The target is a small bacterial protein from Pseudomonadota, a cysteine-rich protein with a CPXCG motif. Its binding site spans strands, helices and the loops between them, mixing greasy patches with charged side chains. The binder is a nanobody, which recognizes its target mainly through three loops, CDR1, CDR2 and CDR3.

Target sequence: MATTIENYFQPGWRDQLHTCAACEWKGSSRAMVMELDEDATEYDCPVCENPMLVVLHPDLAQVRAAAAEGNAEAQEQLDIVASAPRPE

Starting nanobody: QVQLQESGGGLVQAGGSLRLSCAASGSTISSFAMGWYRQAPGKQRELVAVIYDGNRRYADSVKGRFTISRDNAKNTVYLQMDSLRPEDTAVYYCNAYNPALTFVEYWGQGTQVTVSS

The predicted pose of the binder on its target:
């Protein structure tokens, strides 16, 4: 069963070690097979492709909240919004 | 506004190497998924490589031959292409996609890579 991260700005999820339930491979998301989707990024076991981690992409409200708490990555995203063209 | 400018394309013999660069201006791209796509005449645009959050993914046809990398200090993404083949001939496009801000996506104008046998 894959672990889901619902708070993209939660500290430490990228360094957390996971064990594959199917084949017992161990590692962090940095060593997993990444699949980038519209609403989430899925990380799969590199040995057997079992899904191990799903990280939900933040919405703008979550970005604003994290920036208000001092998250530097979230503030960078707000700076991008300020300079990006408006959606049509 | 982010603007993406590709460079490094050209004509090369089969077996040769090229290094493509994609320089971004207007905003920092460190949080973007940065990708290289290519389109050969009469074909659909296809993913070549993507780098996001320290992870890299490659199309099967280029694994072991191409390497994507990024230099956040220079706001630039690279595609090192080794062991080039005639079927790698295409226009190569740089793409920046922001998973945290899904309405923010940018494309470069493309650079031609031609591999002669």
């Amino acid at each position: 069963m894959a672990t889901t991260i619902e708070n993209y700005f939660q500290p430490g999820w990228r360094d957390q070690l996971h064990t594959c339930a199917a084949c017992e491979w161990k590692g962090s998301s940095r060593a997993m097979v990444m699949e980038l989707d519209e609403d989430a990024t899925e990380y799969d076991c590199p040995v057997c492709e079992n899904p191990m981690l799903v990280v939900l992409h933040p919405d703008l409200a979550q970005v604003r909240a994290a920036a208000a708490e001092g998250n530097a990555e979230a503030q960078e995203q707000l700076d991008i919004v300020a300079s990006a063209p408006r959606p049509e | 506004q982010v603007q993406l400018q590709e460079s490094g394309g050209g004509l090369v013999q089969a077996g040769g190497s090229l290094r493509l660069s994609c320089a971004a201006s207007g905003s920092t791209i460190s949080s973007f998924a940065m990708g290289w796509y290519r389109q050969a005449p009469g074909k659909q645009r296809e993913l070549v490589a993507v780098i996001y959050d320290g992870n890299r993914r490659y199309a099967d046809s280029v694994k072991g031959r191409f390497t994507i990398s990024r230099d956040n200090a220079k706001n630039t993404v690279y595609l090192q292409m080794d062991s080039l083949r005639p079927e790698d001939t295409a226009v190569y496009y740089c793409n920046a996609y922001n998973p945290a801000l899904t309405f923010v996506e940018y494309w470069g104008q493309g650079t031609q890579v031609t591999v002669s046998s």

Residues are numbered sequentially along each chain, with no antibody scheme, and edits are always to the nanobody. Nothing here comes from a binding experiment: every structure and effect is a prediction.

At the start, CDR1 lies against the target helix carrying Glu76, Gln77 and Ile80. CDR2 covers the target's Arg14, Arg30 and Met34, while CDR3 reaches from its Leu36 and His57 across to the same helix as CDR1.

## Candidate 1: CDR1 and CDR2

Making Phe32→Ile/Asp53→Glu would probably weaken binding relative to the starting design. Originally, Phe32 rests on the target's Ile80 and Asp53 forms a salt bridge with its Arg14. Both edits keep the general chemistry but alter shape or reach, which may matter here. The variant has no reliable modelled pose, so its contacts are unknown.

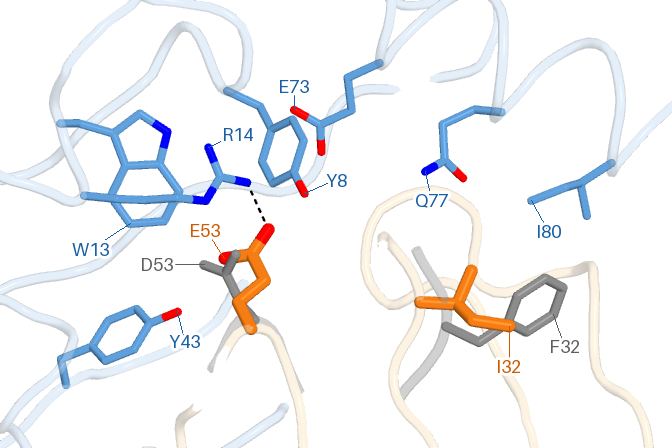
Phe32→Ile/Asp53→Glu near the target's Arg14 and Ile80, with old side chains in gray, new ones in orange and target residues in blue. In every panel, a dashed line is a polar contact in that particular model; some don't hold up in repeat predictions, and the text doesn't count them.

## Candidate 2: CDR2 and CDR3

In predicted binding, the Asp53→Leu/Tyr97→Arg variant is impaired. Leucine cannot replace the salt bridge from Asp53 to the target's Arg14, and arginine puts a charge where Tyr97 lay against the target's Leu36. Either could hurt, but the complex is too uncertain to say which.

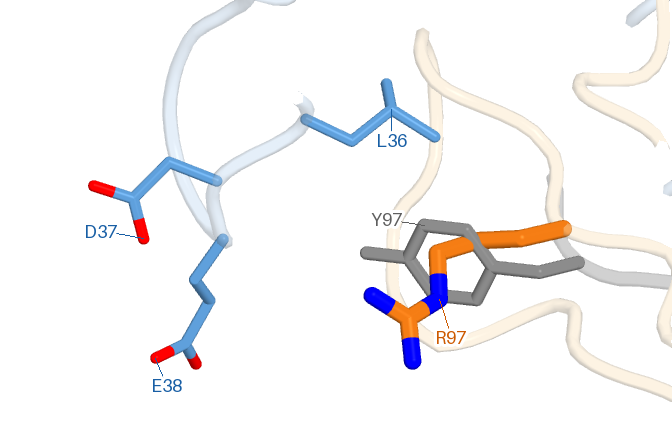
Tyr97→Arg beside the target's Leu36, Asp37 and Glu38.

## Candidate 3: two CDR2 side chains

With Tyr52→Val/Arg57→Tyr in place, the binder is predicted to underperform the starting design. Tyr52 had hydrogen-bonded to the target's Tyr8 while covering Met34 and Leu36, and Arg57 had bonded to the backbone of that methionine. Valine lacks tyrosine's reach and hydroxyl, a plausible cost, though again no dependable pose emerges.

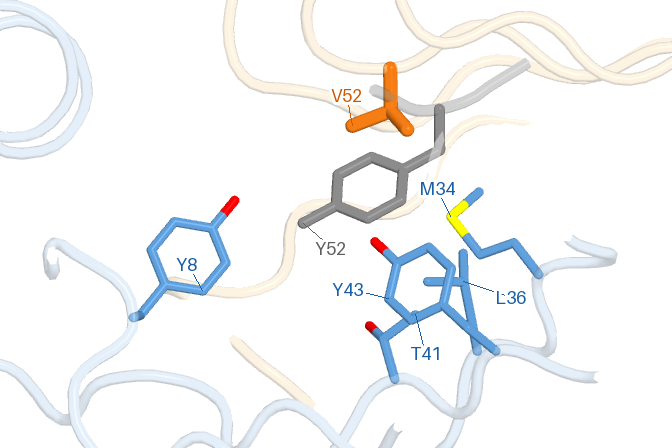
Tyr52→Val among the target's Tyr8, Met34 and Leu36.

## Candidate 4: CDR1 and CDR3

Thr28→Glu/Pro99→Leu is predicted to reduce affinity. Thr28 only grazes the target's Glu76 and Ile80, whereas Pro99 sits on its Leu36 and His57, with a backbone hydrogen bond to the histidine. A new negative charge near Glu76 could be repelled, but without a trustworthy pose that remains a guess.

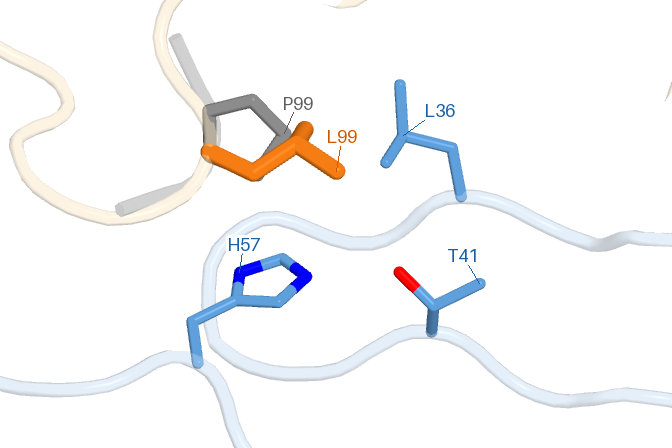
Pro99→Leu near the target's Leu36, Thr41 and His57.

## Candidate 5: along CDR3

For Asn98→Leu/Phe103→Lys, predicted affinity is higher than at the start. Position 98 trades a hydrogen bond to the target's Gln77 for packing against Gln77 and Ile80, while position 103 gives up its contact with the target's Pro87. In CDR1, Thr28 gains a hydrogen bond to that helix's Glu76. Leucine plausibly suits the greasy helix face, though the edits are not tested separately. Both carry forward.

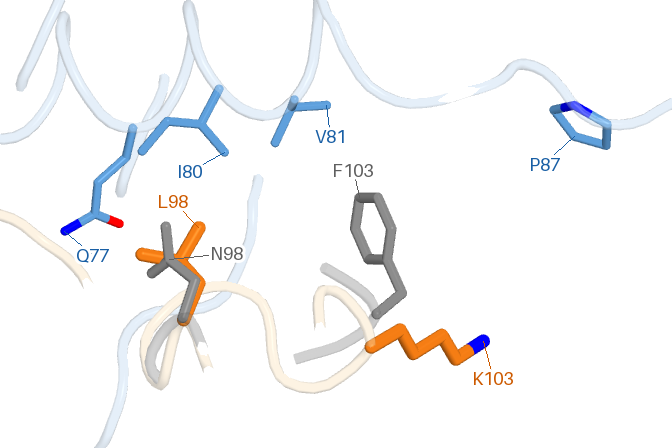
Asn98→Leu/Phe103→Lys with the target's Gln77, Ile80, Val81 and Pro87.

## Candidate 6: positions 31 and 99

Adding Ser31→Asn/Pro99→Leu would probably compromise binding compared with the best design so far. Asn31 keeps the hydrogen bond that Ser31 now makes to the target's Glu76, and also touches Glu73, but the binder's Ser30 loses its own bond to Glu76. Leu99 retains proline's packing without the backbone bond to the target's His57. The two lost bonds may explain the decline.

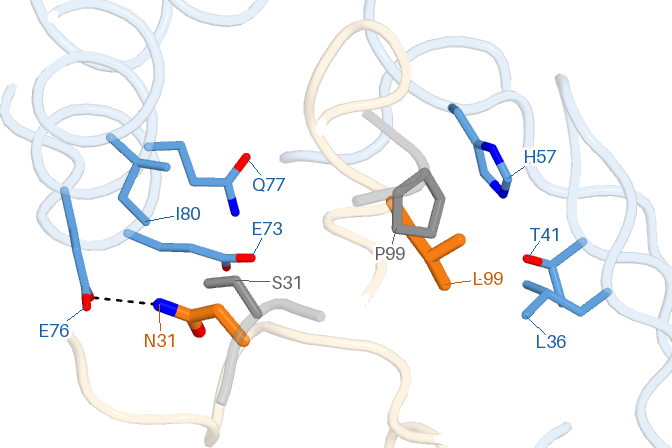
Ser31→Asn/Pro99→Leu with the target's Leu36, His57, Glu73 and Glu76.

## Candidate 7: positions 55 and 102

Binding of the Asn55→Ala/Thr102→Leu variant is predicted to improve. Asn55 had bonded to the target backbone at Ser29, Arg30 and Met32. Ala55 makes a backbone-to-backbone bond with Arg30, stays against Met34 and adds contact with Tyr43. Leu102 reaches the target's Val81, where threonine had no lasting partner. The extra nonpolar contact may outweigh the lost bonds, and both edits are kept.

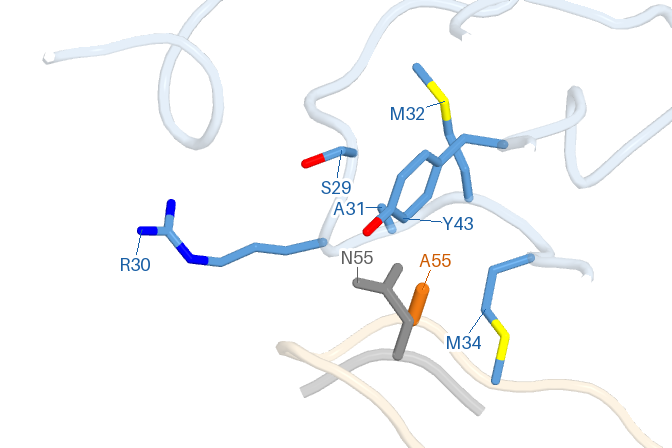
Asn55→Ala near the target's Arg30, Met32, Met34 and Tyr43.

## Candidate 8: positions 32 and 99

With Phe32→Tyr/Pro99→Leu, the modelled binder roughly matches the best design so far. Tyr32 only brushes the target's Ile80, where phenylalanine packed, and Leu99 again lacks the backbone bond to the target's His57. Meanwhile, the binder's Tyr52 gains a hydrogen bond to target Arg14, and Asp53 a salt bridge to target Arg30. Gains and losses may cancel, and neither edit is adopted here.

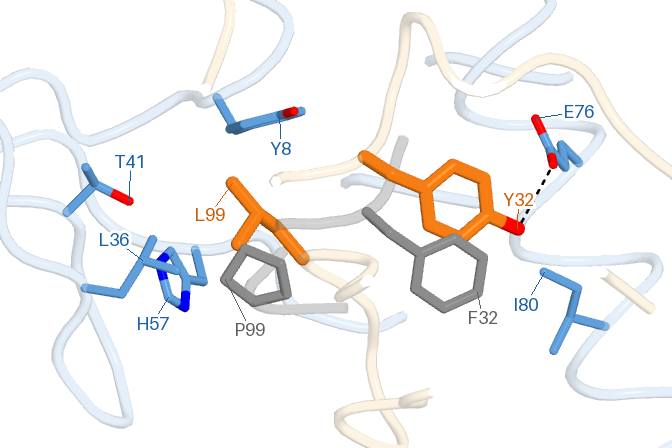
Phe32→Tyr/Pro99→Leu with the target's Leu36, His57 and Ile80.

## Candidate 9: positions 54 and 98

Gly54→Leu/Leu98→Gln is predicted to cut affinity sharply. Leu54 presses on the target's Arg30, which glycine scarcely met, and neighboring Ala55 loses its backbone bond to that residue. Gln98 keeps leucine's contact with the target's Gln77 but not Ile80. A salt bridge from framework Lys63 to target Glu49 also disappears. Crowding in CDR2 and poorer helix coverage could both contribute.

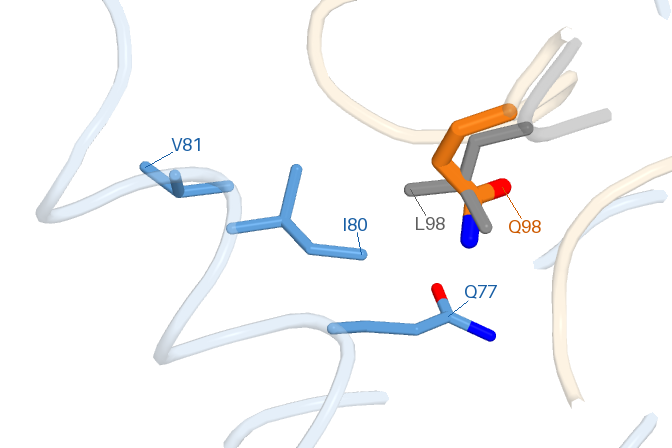
Leu98→Gln against the target's Gln77, Ile80 and Val81.

## Candidate 10: positions 56 and 99

For Arg56→Thr/Pro99→Leu, computed affinity rises above that of the best design so far. Arg56 hardly engaged the target, but Thr56 forms backbone-to-backbone hydrogen bonds with its Met32 and Met34. Threonine favors extended backbones, which may help this pairing. Leu99 keeps only its packing on the target's His57, and the bonds from Tyr52 to target Arg14 and Asp53 to target Arg30 reappear. Both edits carry forward, though Leu99's mixed history leaves its contribution unclear.

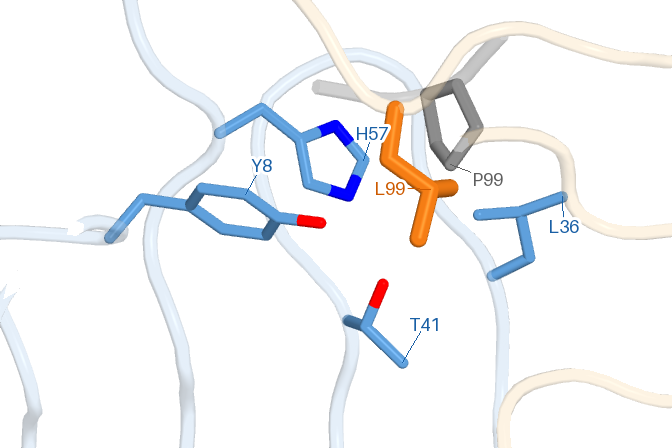
Pro99→Leu near the target's Tyr8, Leu36 and His57.

## Candidate 11: positions 31 and 52

Introducing Ser31→Leu/Tyr52→Asp would probably weaken binding. Leu31 touches the target's Glu73 and Glu76 but cannot replace serine's hydrogen bond, and the binder's Thr28 loses its bond to Glu76 too. Asp52 forms a salt bridge with target Arg14 and a hydrogen bond with Tyr43, but gives up tyrosine's bond to Tyr8. The new charge pair apparently does not cover these losses.

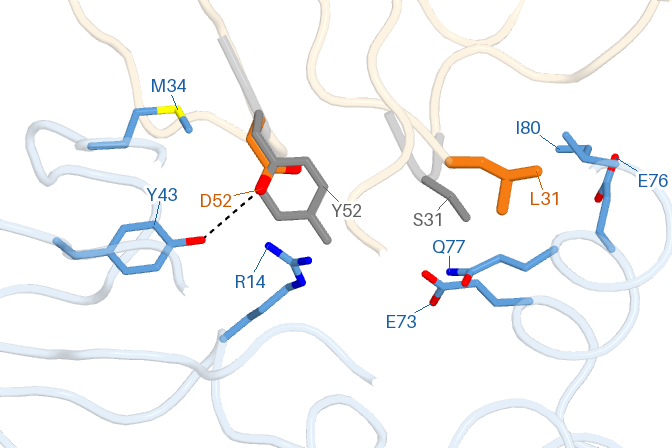
Ser31→Leu/Tyr52→Asp with the target's Arg14, Tyr43, Glu73 and Glu76.

## Candidate 12: positions 31 and 100

Predicted binding of the Ser31→Leu/Ala100→Pro variant is essentially unchanged. Alanine sat loosely at position 100, whereas proline nestles among the target's Tyr8, His57, Pro58 and Gln77. Leu31 again swaps the hydrogen bond to target Glu76 for packing, which may offset a gain in CDR3. The best design so far stands.

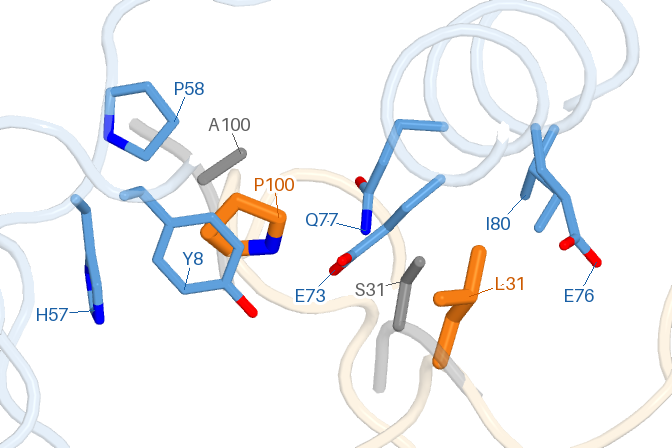
Ser31→Leu/Ala100→Pro with the target's Tyr8, His57, Pro58 and Glu76.

## Candidate 13: positions 33 and 100

Carrying Ala33→Leu/Ala100→Pro, the binder is expected to outbind the best design so far. Position 33 moves its contact from the target's Leu36 to Met34, and Pro100 fills the same niche as before. The binder's Leu99 gains a backbone bond to target Gln77, and Leu102 settles on target Leu36 and Glu38. Compared with the previous candidate, the advantage could come from adding Leu33, keeping Ser31, or both. The two edits are kept.

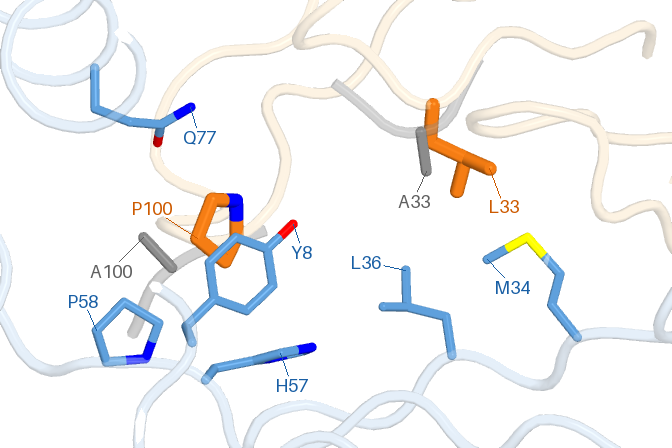
Ala33→Leu/Ala100→Pro with the target's Tyr8, Met34, Leu36, His57 and Pro58.

## Candidate 14: the CDR2 turn

Tyr52→Asn/Gly54→Leu comes out strongly affinity-reducing in the prediction. Asn52 bonds to the target's Tyr43 in place of Tyr8 and Arg14. Leu54 pushes in among the target's Trp13, Arg14, Arg30 and Tyr43, while Asp53 and Ala55 lose their bonds to Arg30. Both candidates with Leu54 lose the Ala55 bond, suggesting that this turn needs glycine's small size or flexibility.

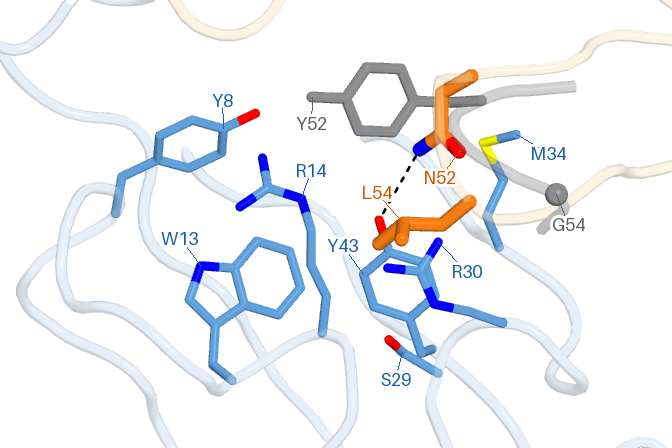
Tyr52→Asn/Gly54→Leu with the target's Tyr8, Trp13, Arg14, Arg30 and Tyr43.

## Candidate 15: positions 97 and 100

For Tyr97→Phe/Pro100→Gly, predicted affinity is far lower. Phe97 no longer holds the target's Leu36, and Gly100 merely skims His57 and Pro58 in the niche proline filled. The binder's Leu99 also loses its backbone bond to target Gln77. Glycine removes both bulk and stiffness, which may loosen the whole loop.

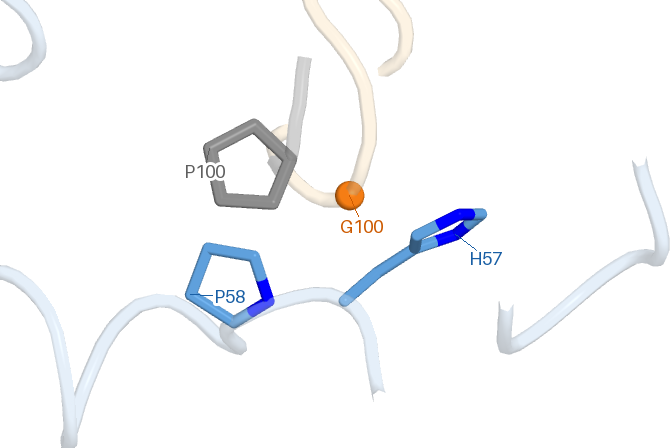
Pro100→Gly near the target's His57 and Pro58, with the old binder laid onto the new pose.

## Candidate 16: positions 101 and 104

Making Leu101→Trp/Val104→Met would probably weaken binding severely. Trp101 touches the target's Pro58 and Gln77 but loses leucine's contact with Val63 and the backbone bond to Gln77. Val104 had covered the target's Ile80, Val81 and Ala84, of which methionine keeps only Ala84. These larger side chains seem to fit less well than the compact, branched ones.

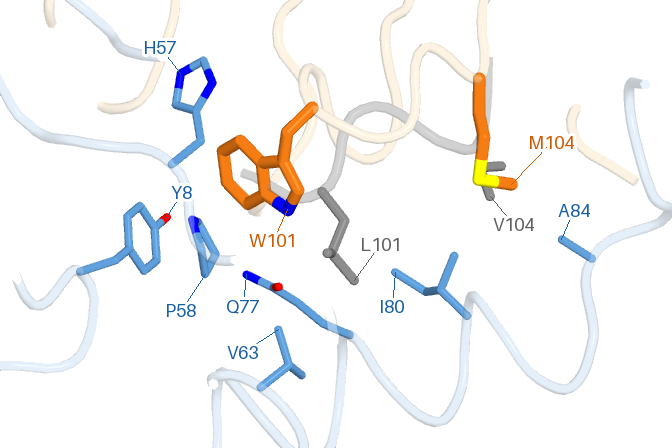
Leu101→Trp/Val104→Met with the target's Pro58, Val63, Gln77, Ile80 and Ala84.

## Candidate 17: positions 31 and 100

The Ser31→Gly/Pro100→Gly variant is predicted to bind much more weakly. Gly31 has no hydroxyl to offer the target's Glu76 and makes no lasting contact. Gly100 again leaves the niche largely empty, and Leu99 again loses its bond to target Gln77. The repetition points toward proline's importance, although its removal is never tested alone.

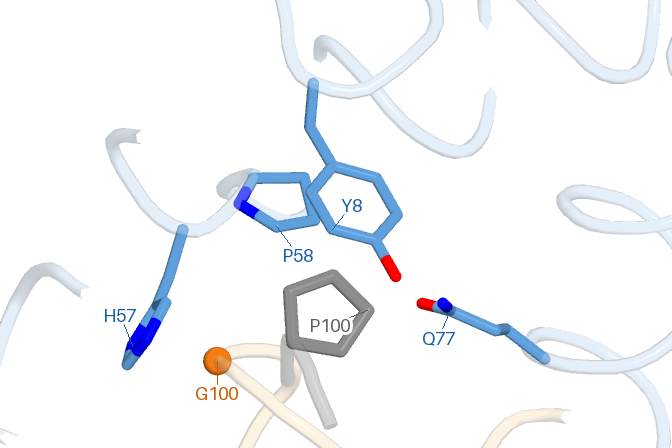
Pro100→Gly beside the target's Tyr8, His57, Pro58 and Gln77.

## What this target wants

The best design overall is candidate 13, which combines Ala33→Leu/Asn55→Ala/Arg56→Thr/Asn98→Leu/Pro99→Leu/Ala100→Pro/Thr102→Leu/Phe103→Lys. It is predicted to bind far better than the starting nanobody, with a confidently modelled interface.

Final nanobody: QVQLQESGGGLVQAGGSLRLSCAASGSTISSFLMGWYRQAPGKQRELVAVIYDGATRYADSVKGRFTISRDNAKNTVYLQMDSLRPEDTAVYYCNAYLLPLLKVEYWGQGTQVTVSS

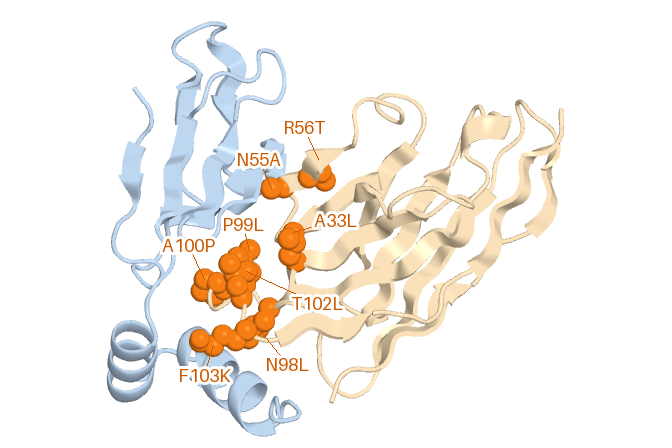
The final complex, with the target in pale blue, the binder in pale orange and side chains that differ from the start as orange spheres.

Since edits came in pairs, preferences at single positions are inferences. In CDR3, the predictions favor a nonpolar stretch: Leu98 and Val104 over the target's Ile80, Leu101 against its Val63, and a rigid Pro100 among its Tyr8, His57, Pro58 and Gln77. The binder's Tyr97 and Leu102 cover the target's Leu36.

In CDR2, they favor Tyr52 bonding to the target's Tyr8 and Arg14, and an acidic Asp53 pairing with its Arg14 and Arg30. Small residues follow, with Gly54 leaving room for Ala55 and Thr56 to bond to the target's backbone. In CDR1, they favor the hydroxyls of Thr28 and Ser31 facing the target's Glu76, with Phe32 on its Ile80 and Leu33 on its Met34.

The predictions argue against bulk at binder position 54, glycine at 100, larger side chains at 101 and 104, and replacing Tyr52. Extra contact does not appear to pay when it displaces the backbone hydrogen bonds around it.